# Fitting an antibody to an excisionase family protein

This site poses a mixed chemical problem. Its helices expose greasy leucine and isoleucine side chains close to charged residues and open backbone, so a binder must cover the hydrocarbon without stranding polar groups. The target is an excisionase family DNA binding protein from Nonomuraea, and the binder is an antibody Fv. All structures and binding effects here are computed, and however plausible, none has been measured.

Target: MTIEKLGDKLFATVPEVSRILRADERTIRKAIGEGQIPATKVGAIHRVPVAWLRGQALLNAPDIEVEVISSAA

Starting antibody: VH: QVQLVQSGAEVKKPGASVKVSCKASGYNFNRYDISWVRQAPGQGIEWMGWINPLLRLKNYAQKVQGRVTMTTDRSTSTAYMDLRSLRSDDTAVYYCARGPTGLFPVPPDEWGMDVWGQGTTVTVSS VL: DVVMTQSPLSLPVTLGQPASISCRSSQSLVDDDGDTYLNWFQQRPGQSPRRLIYKASNRSSGVPDRFSGSGSGTDFTLKISRVEAEDVGFYYCMQDYGIPLTFGGGTKVEIK

Numbering runs sequentially along each chain. Antibody residues are marked heavy-chain or light-chain. Each design is compared with the parent, the best design so far, which changes only where stated.

## Heavy-chain G102I and light-chain D33Q

Q: What does G102I/D33Q do to predicted affinity?

A: It lowers it sharply. In the parent, heavy-chain G102 in CDR-H3 hydrogen-bonds backbone to backbone with target I3 and I20, while light-chain D33 in CDR-L1 rests against target K5. The variant cannot be placed reliably. Isoleucine may crowd the backbone pairing, but either substitution could be responsible.

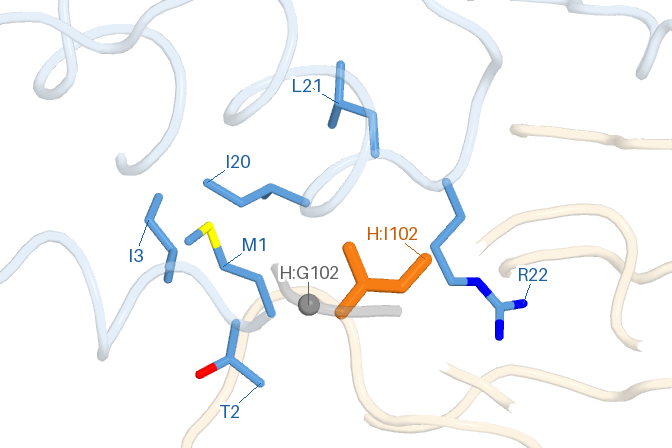
Heavy-chain G102I near target I3 and I20, with the old side chain gray, the new one orange and target residues blue. Only one of the repeated predictions is pictured each time, with dashes for its possible hydrogen bonds; some don't hold up in repeat predictions, and the text doesn't count them.

## Heavy-chain F104L and light-chain Y37W

Q: I need a binder at least as good as the parent. Is F104L/Y37W predicted to clear that bar?

A: No, it falls short. Heavy-chain F104 covers target A57 in the parent, and light-chain Y37 grazes target M1. With one ring removed and the other enlarged, no dependable pose emerges, leaving the cause open.

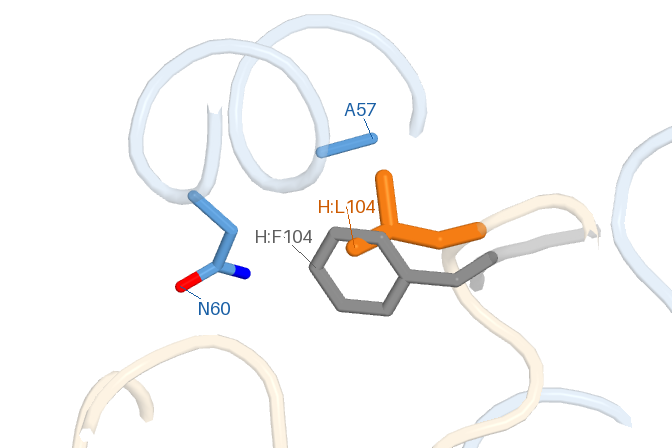
Heavy-chain F104L with target A57 and N60.

## Heavy-chain P53V/R56V

Q: Is P53V/R56V expected to hold the target as well as before?

A: Yes, about as well. Neither CDR-H2 residue has a steady contact in the parent, and afterwards heavy-chain V56 merely brushes target Q36. Little seems at stake in these side chains.

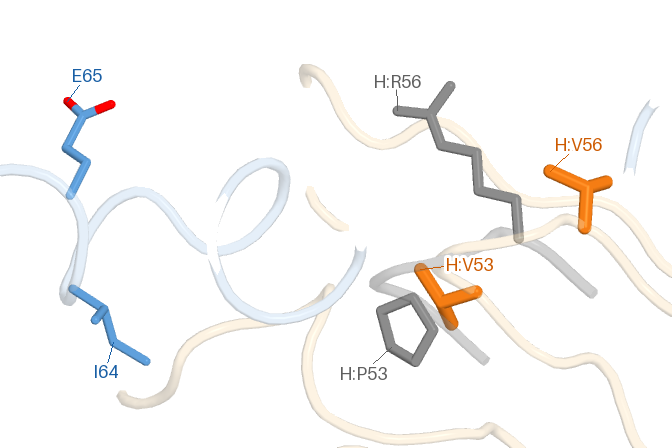
Heavy-chain P53V/R56V with target I64 and E65.

## Light-chain D31W

Q: In which direction does D31W shift predicted affinity?

A: Neither; it is likely unchanged. The CDR-L1 aspartate only skims target K5. Tryptophan lies against target M1 and R19 and the pose shifts, yet the added contact brings no evident gain.

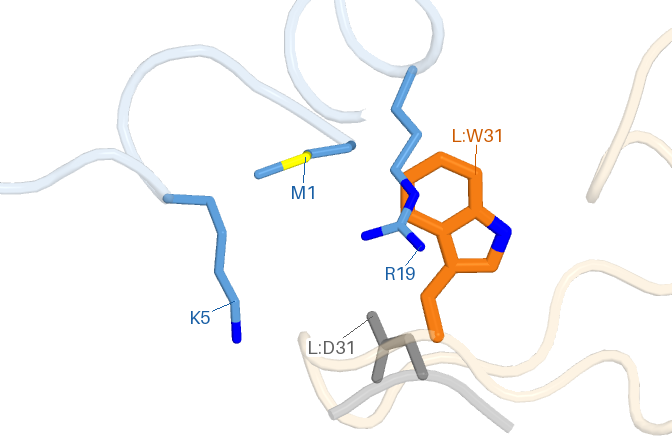
Light-chain D31W with target M1, K5 and R19.

## Heavy-chain K58A/L103M

Q: Would you expect K58A/L103M to push affinity up or down?

A: Up, and this design becomes the parent. Heavy-chain position 58 grazes target T27 either way. Heavy-chain M103 keeps leucine's contacts with target I20, L21 and L53 and also reaches I3 and A57. The pose shifts, adding a salt bridge from heavy-chain R31 to target D63 and contact between heavy-chain L57 and target T27. Flexible methionine plausibly fills the hydrophobic patch better, though neither substitution is tested alone.

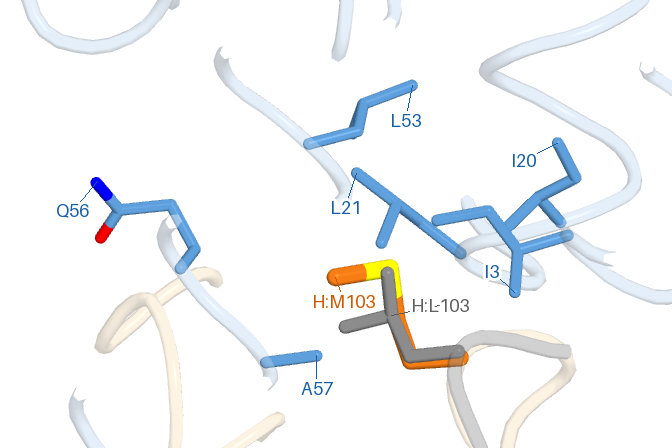
Heavy-chain L103M among target I3, I20, L21, L53 and A57.

## Heavy-chain L57F

Q: What does L57F do to computed affinity?

A: It lowers it. The CDR-H2 leucine nestles against target L21 and T27, whereas the phenylalanine variant has no trustworthy pose. A rigid ring may be too bulky here.

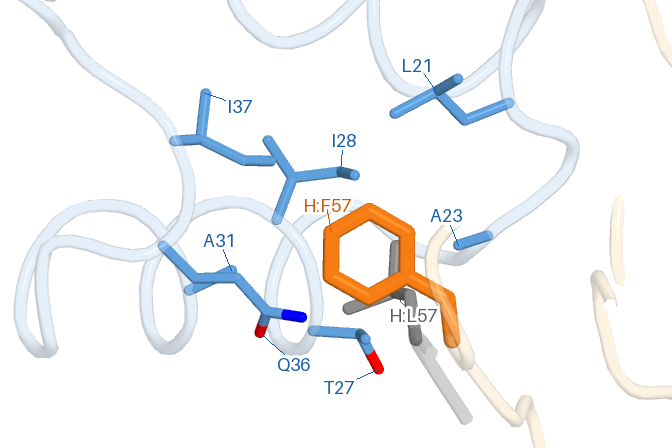
Heavy-chain L57F near target L21 and T27.

## Heavy-chain G102K/F104L

Q: Is G102K/F104L predicted to at least match the parent?

A: No, it falls short. Heavy-chain K102 leans on target I20 and R22 and keeps the backbone bond to I3, but loses the one to I20. Heavy-chain L104 retains target A57 and gives up A61. Heavy-chain M103 leaves target I3 and I20, and the salt bridge to target D63 breaks. New light-chain hydrogen bonds to target M1 and K5 apparently cannot compensate.

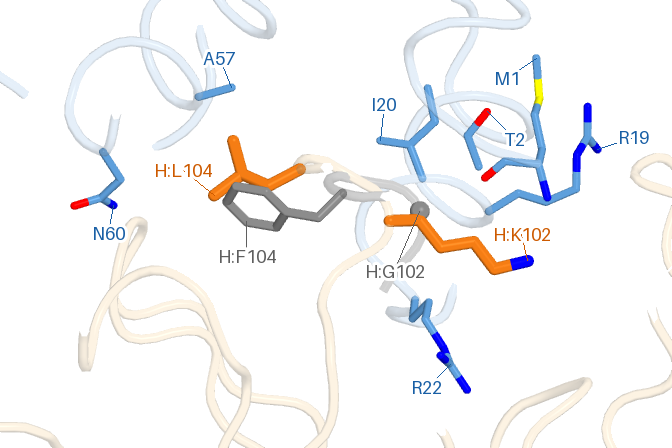
Heavy-chain G102K/F104L with target I20, R22 and A57.

## Heavy-chain F104L and light-chain D33Y

Q: Does F104L/D33Y hold on as well as the parent in the model?

A: No, less well. Heavy-chain L104 again loses target A61, and light-chain Y33 trades aspartate's salt bridge with target K5 for simple contact. The heavy chain gains contact with target T2 and E4 but loses links to Q36, Q56 and D63. Either substitution could be costly.

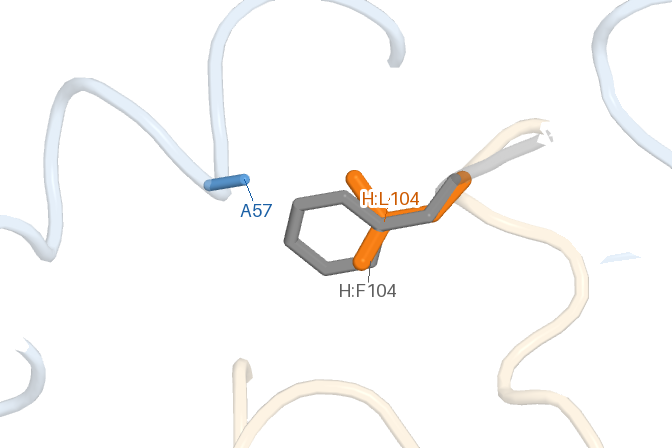
Heavy-chain F104L beside target A57, with the old binder laid onto the new pose.

## Heavy-chain G102R and light-chain I99F

Q: Which way is G102R/I99F predicted to move affinity?

A: Downward. The parent's heavy-chain G102 pairs with the target backbone, and light-chain I99 in CDR-L3 sits against target R22. The variant's pose is uncertain. Added bulk at either position could disturb the fit around R22.

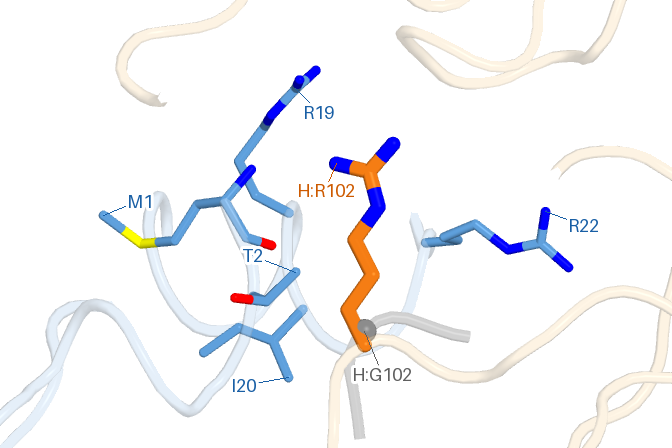
Heavy-chain G102R near target I20 and R22.

## Heavy-chain R56L/L57Q

Q: In your opinion, does R56L/L57Q push predicted affinity up or down?

A: Down, by a long way, with no reliable pose. In the parent, the backbone of heavy-chain R56 bonds to target Q36, and heavy-chain L57 touches target L21 and T27. Since valine at 56 was tolerated in an earlier pair, polar glutamine at 57 is the likelier culprit, though this is not isolated.

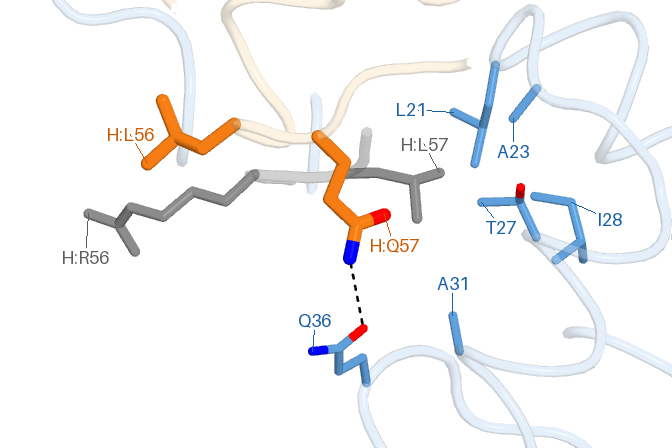
Heavy-chain R56L/L57Q near target L21, T27 and Q36.

## Heavy-chain D33V

Q: What is D33V predicted to do to affinity?

A: Raise it, so this design becomes the parent. The CDR-H1 aspartate forms a salt bridge with target R22 in the starting antibody, but by now only grazes L21 and R22. Valine makes no steady contact, and heavy-chain R31, L57 and P100 lose links to target D63, L21 and R22, respectively. The contacts do not explain the gain; perhaps a poorly paired charge is costly to bury.

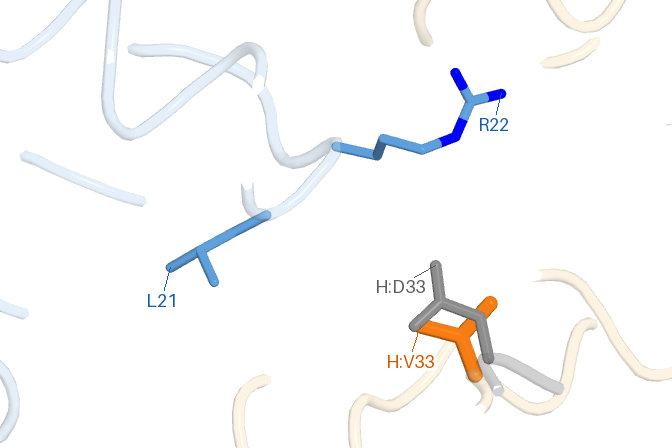
Heavy-chain D33V with target L21 and R22.

## Heavy-chain N28S

Q: Does N28S meet the parent's standard of predicted binding?

A: Yes, it matches it. The shorter serine gives up a CDR-H1 hydrogen bond to target N60, which therefore seems dispensable, perhaps because water can replace it.

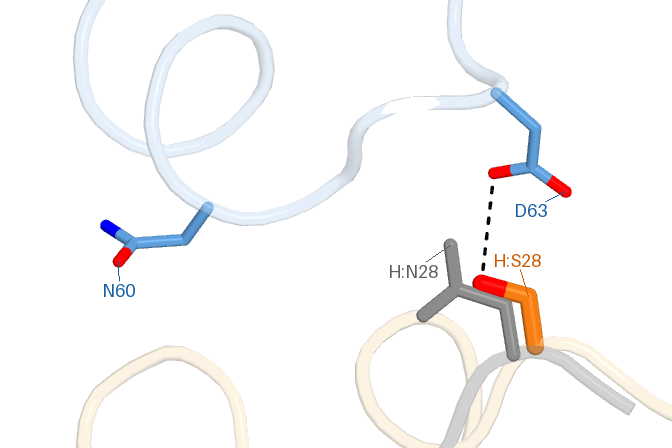
Heavy-chain N28S with target N60 and D63.

## Heavy-chain L54I

Q: Is L54I expected to keep the same grip on the target?

A: No, it holds on less well. The CDR-H2 leucine touches target Q56 and N60, while isoleucine keeps only N60. Heavy-chain R56 loses its bond to target Q36, and heavy-chain M103 leaves target I20 and L53. Branching next to the backbone may unsettle the loop and its neighbours.

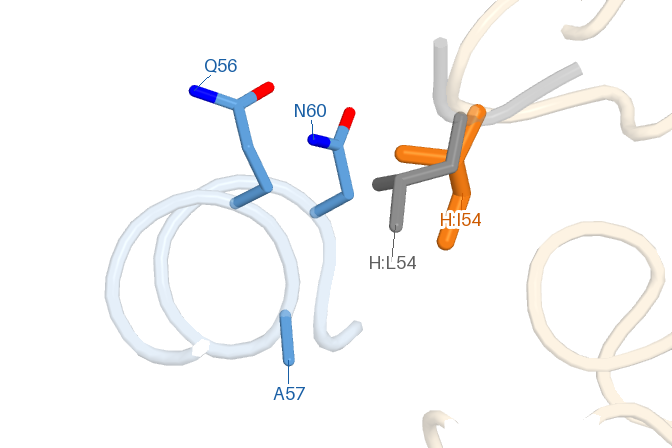
Heavy-chain L54I with target Q56, A57 and N60.

## Heavy-chain W50Q

Q: In which direction does W50Q shift computed affinity?

A: Upward, and this design becomes the parent. The CDR-H2 tryptophan presses against target R22 and hydrogen-bonds to its backbone. Glutamine keeps the bond and sheds the ring contact, suggesting that a slimmer donor suits this spot.

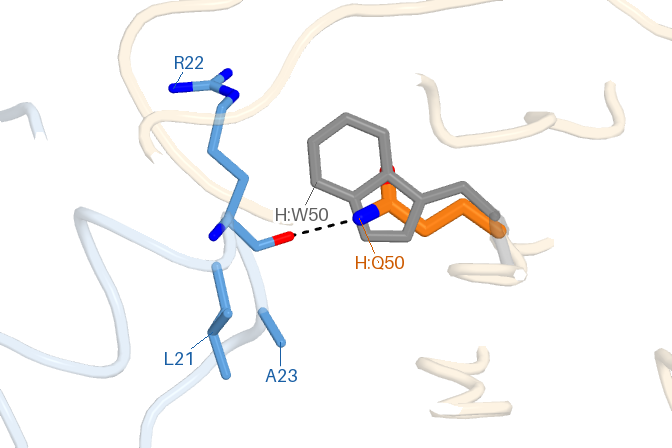
Heavy-chain W50Q with target L21, R22 and A23.

## Heavy-chain L54N

Q: Do you expect L54N to push affinity up or down?

A: Neither, it seems. Asparagine only brushes target Q56 and N60, and heavy-chain M103 loses target I3, without evident cost. Like leucine, asparagine branches farther out than isoleucine, so shape may matter more here than greasiness.

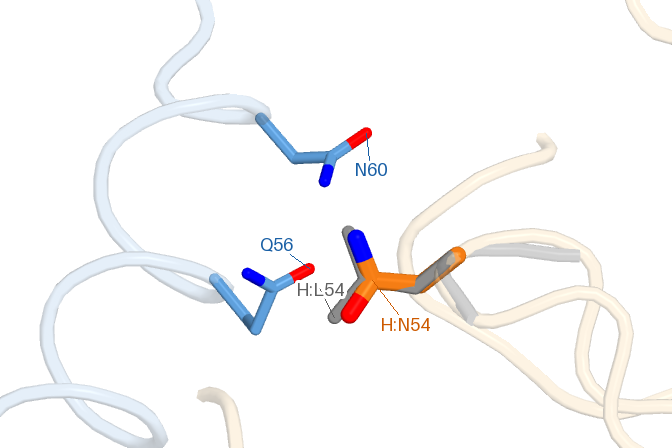
Heavy-chain L54N with target Q56 and N60.

## Heavy-chain F104P

Q: What does F104P do to modelled affinity?

A: It lowers it. Proline hardly reaches target A57, and heavy-chain T101 loses target L21, although neighbouring prolines gain contacts with target R22 and T2. Lost coverage and a constrained CDR-H3 backbone may both contribute.

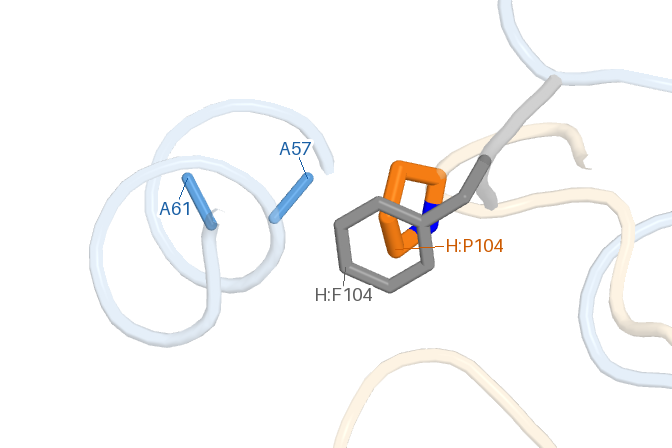
Heavy-chain F104P with target A57 and A61.

## Heavy-chain T101S

Q: Is T101S predicted to be at least as good as the parent?

A: No, it falls short. The CDR-H3 threonine sits against target L21, whereas serine only skims target I20. Heavy-chain W111 also leaves target R22, while heavy-chain N30 and L57 gain contacts with target N60 and L21. Threonine's methyl group probably helps seat the loop.

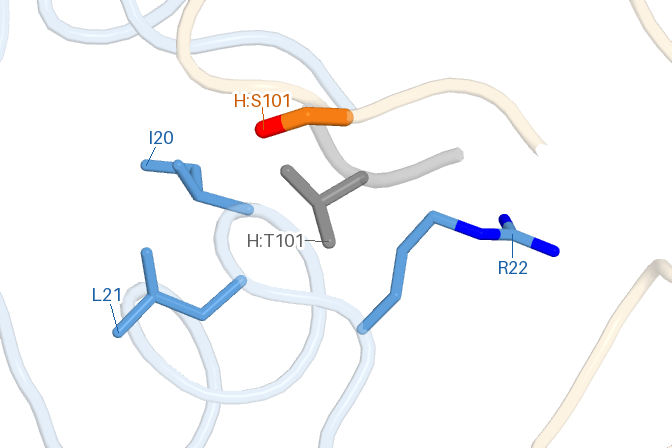
Heavy-chain T101S with target I20, L21 and R22.

## Heavy-chain G102P

Q: Does G102P still hold the target as well in the model?

A: No, far less well. Proline touches target T2, I20 and R22 and keeps the backbone bond to I3, but lacking an amide hydrogen, it loses the one to I20. Despite new contacts elsewhere, heavy-chain L54 and L55 leave target Q56, and L55 also leaves target L21. Extra contact apparently cannot replace glycine's fit.

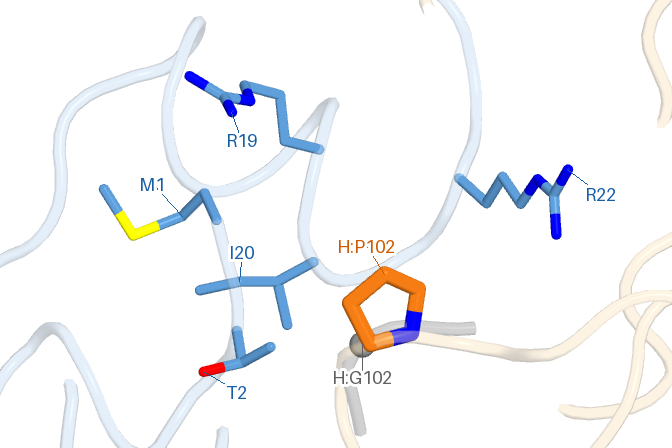
Heavy-chain G102P with target T2, I20 and R22.

## The resulting antibody

The best design carries heavy-chain D33V/W50Q/K58A/L103M. It is predicted to bind far better than the start, with a confidently modelled interface.

Final antibody: VH: QVQLVQSGAEVKKPGASVKVSCKASGYNFNRYVISWVRQAPGQGIEWMGQINPLLRLANYAQKVQGRVTMTTDRSTSTAYMDLRSLRSDDTAVYYCARGPTGMFPVPPDEWGMDVWGQGTTVTVSS VL: DVVMTQSPLSLPVTLGQPASISCRSSQSLVDDDGDTYLNWFQQRPGQSPRRLIYKASNRSSGVPDRFSGSGSGTDFTLKISRVEAEDVGFYYCMQDYGIPLTFGGGTKVEIK

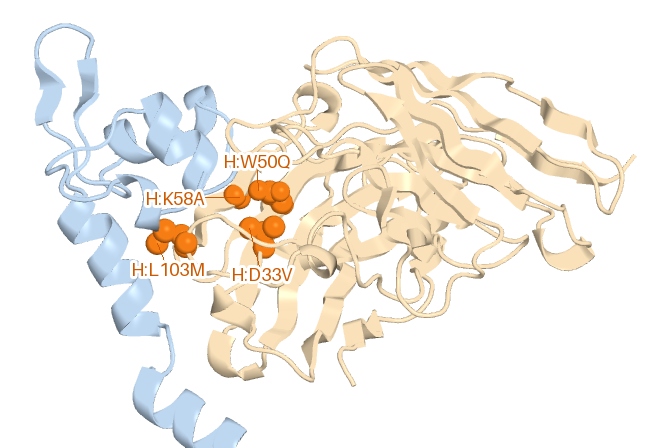
The whole final complex, with the target pale blue, the binder pale orange and side chains that differ from the start as orange spheres.

## What this target wants

The predictions favor a CDR-H3 that pairs with the backbone of target I3 and I20 through heavy-chain G102; every design replacing that glycine fares worse. Around it, they favor heavy-chain T101 against target L21, F104 over target A57, and flexible, hydrophobic M103 in the patch lined by target I3, I20, L21 and L53, though methionine's benefit is seen only together with K58A.

Near target R22, they favor a slim hydrogen-bond donor at heavy-chain 50 and valine over aspartate at heavy-chain 33. In CDR-H2, they favor leucine at 57 against target T27, and leucine or asparagine at 54. Heavy-chain L55 against target L21, W52 and Q56, and heavy-chain N59 bonding to target D24 and T27, also carry the modelled interface but are never varied. Light-chain D33 pairs with target K5 and light-chain I99 touches target R22, though neither is tested alone.

The predictions weigh against a side chain at heavy-chain 102, trimming 101, proline at 104, isoleucine at 54 and phenylalanine at 57. Throughout, they reward fit more consistently than added contact.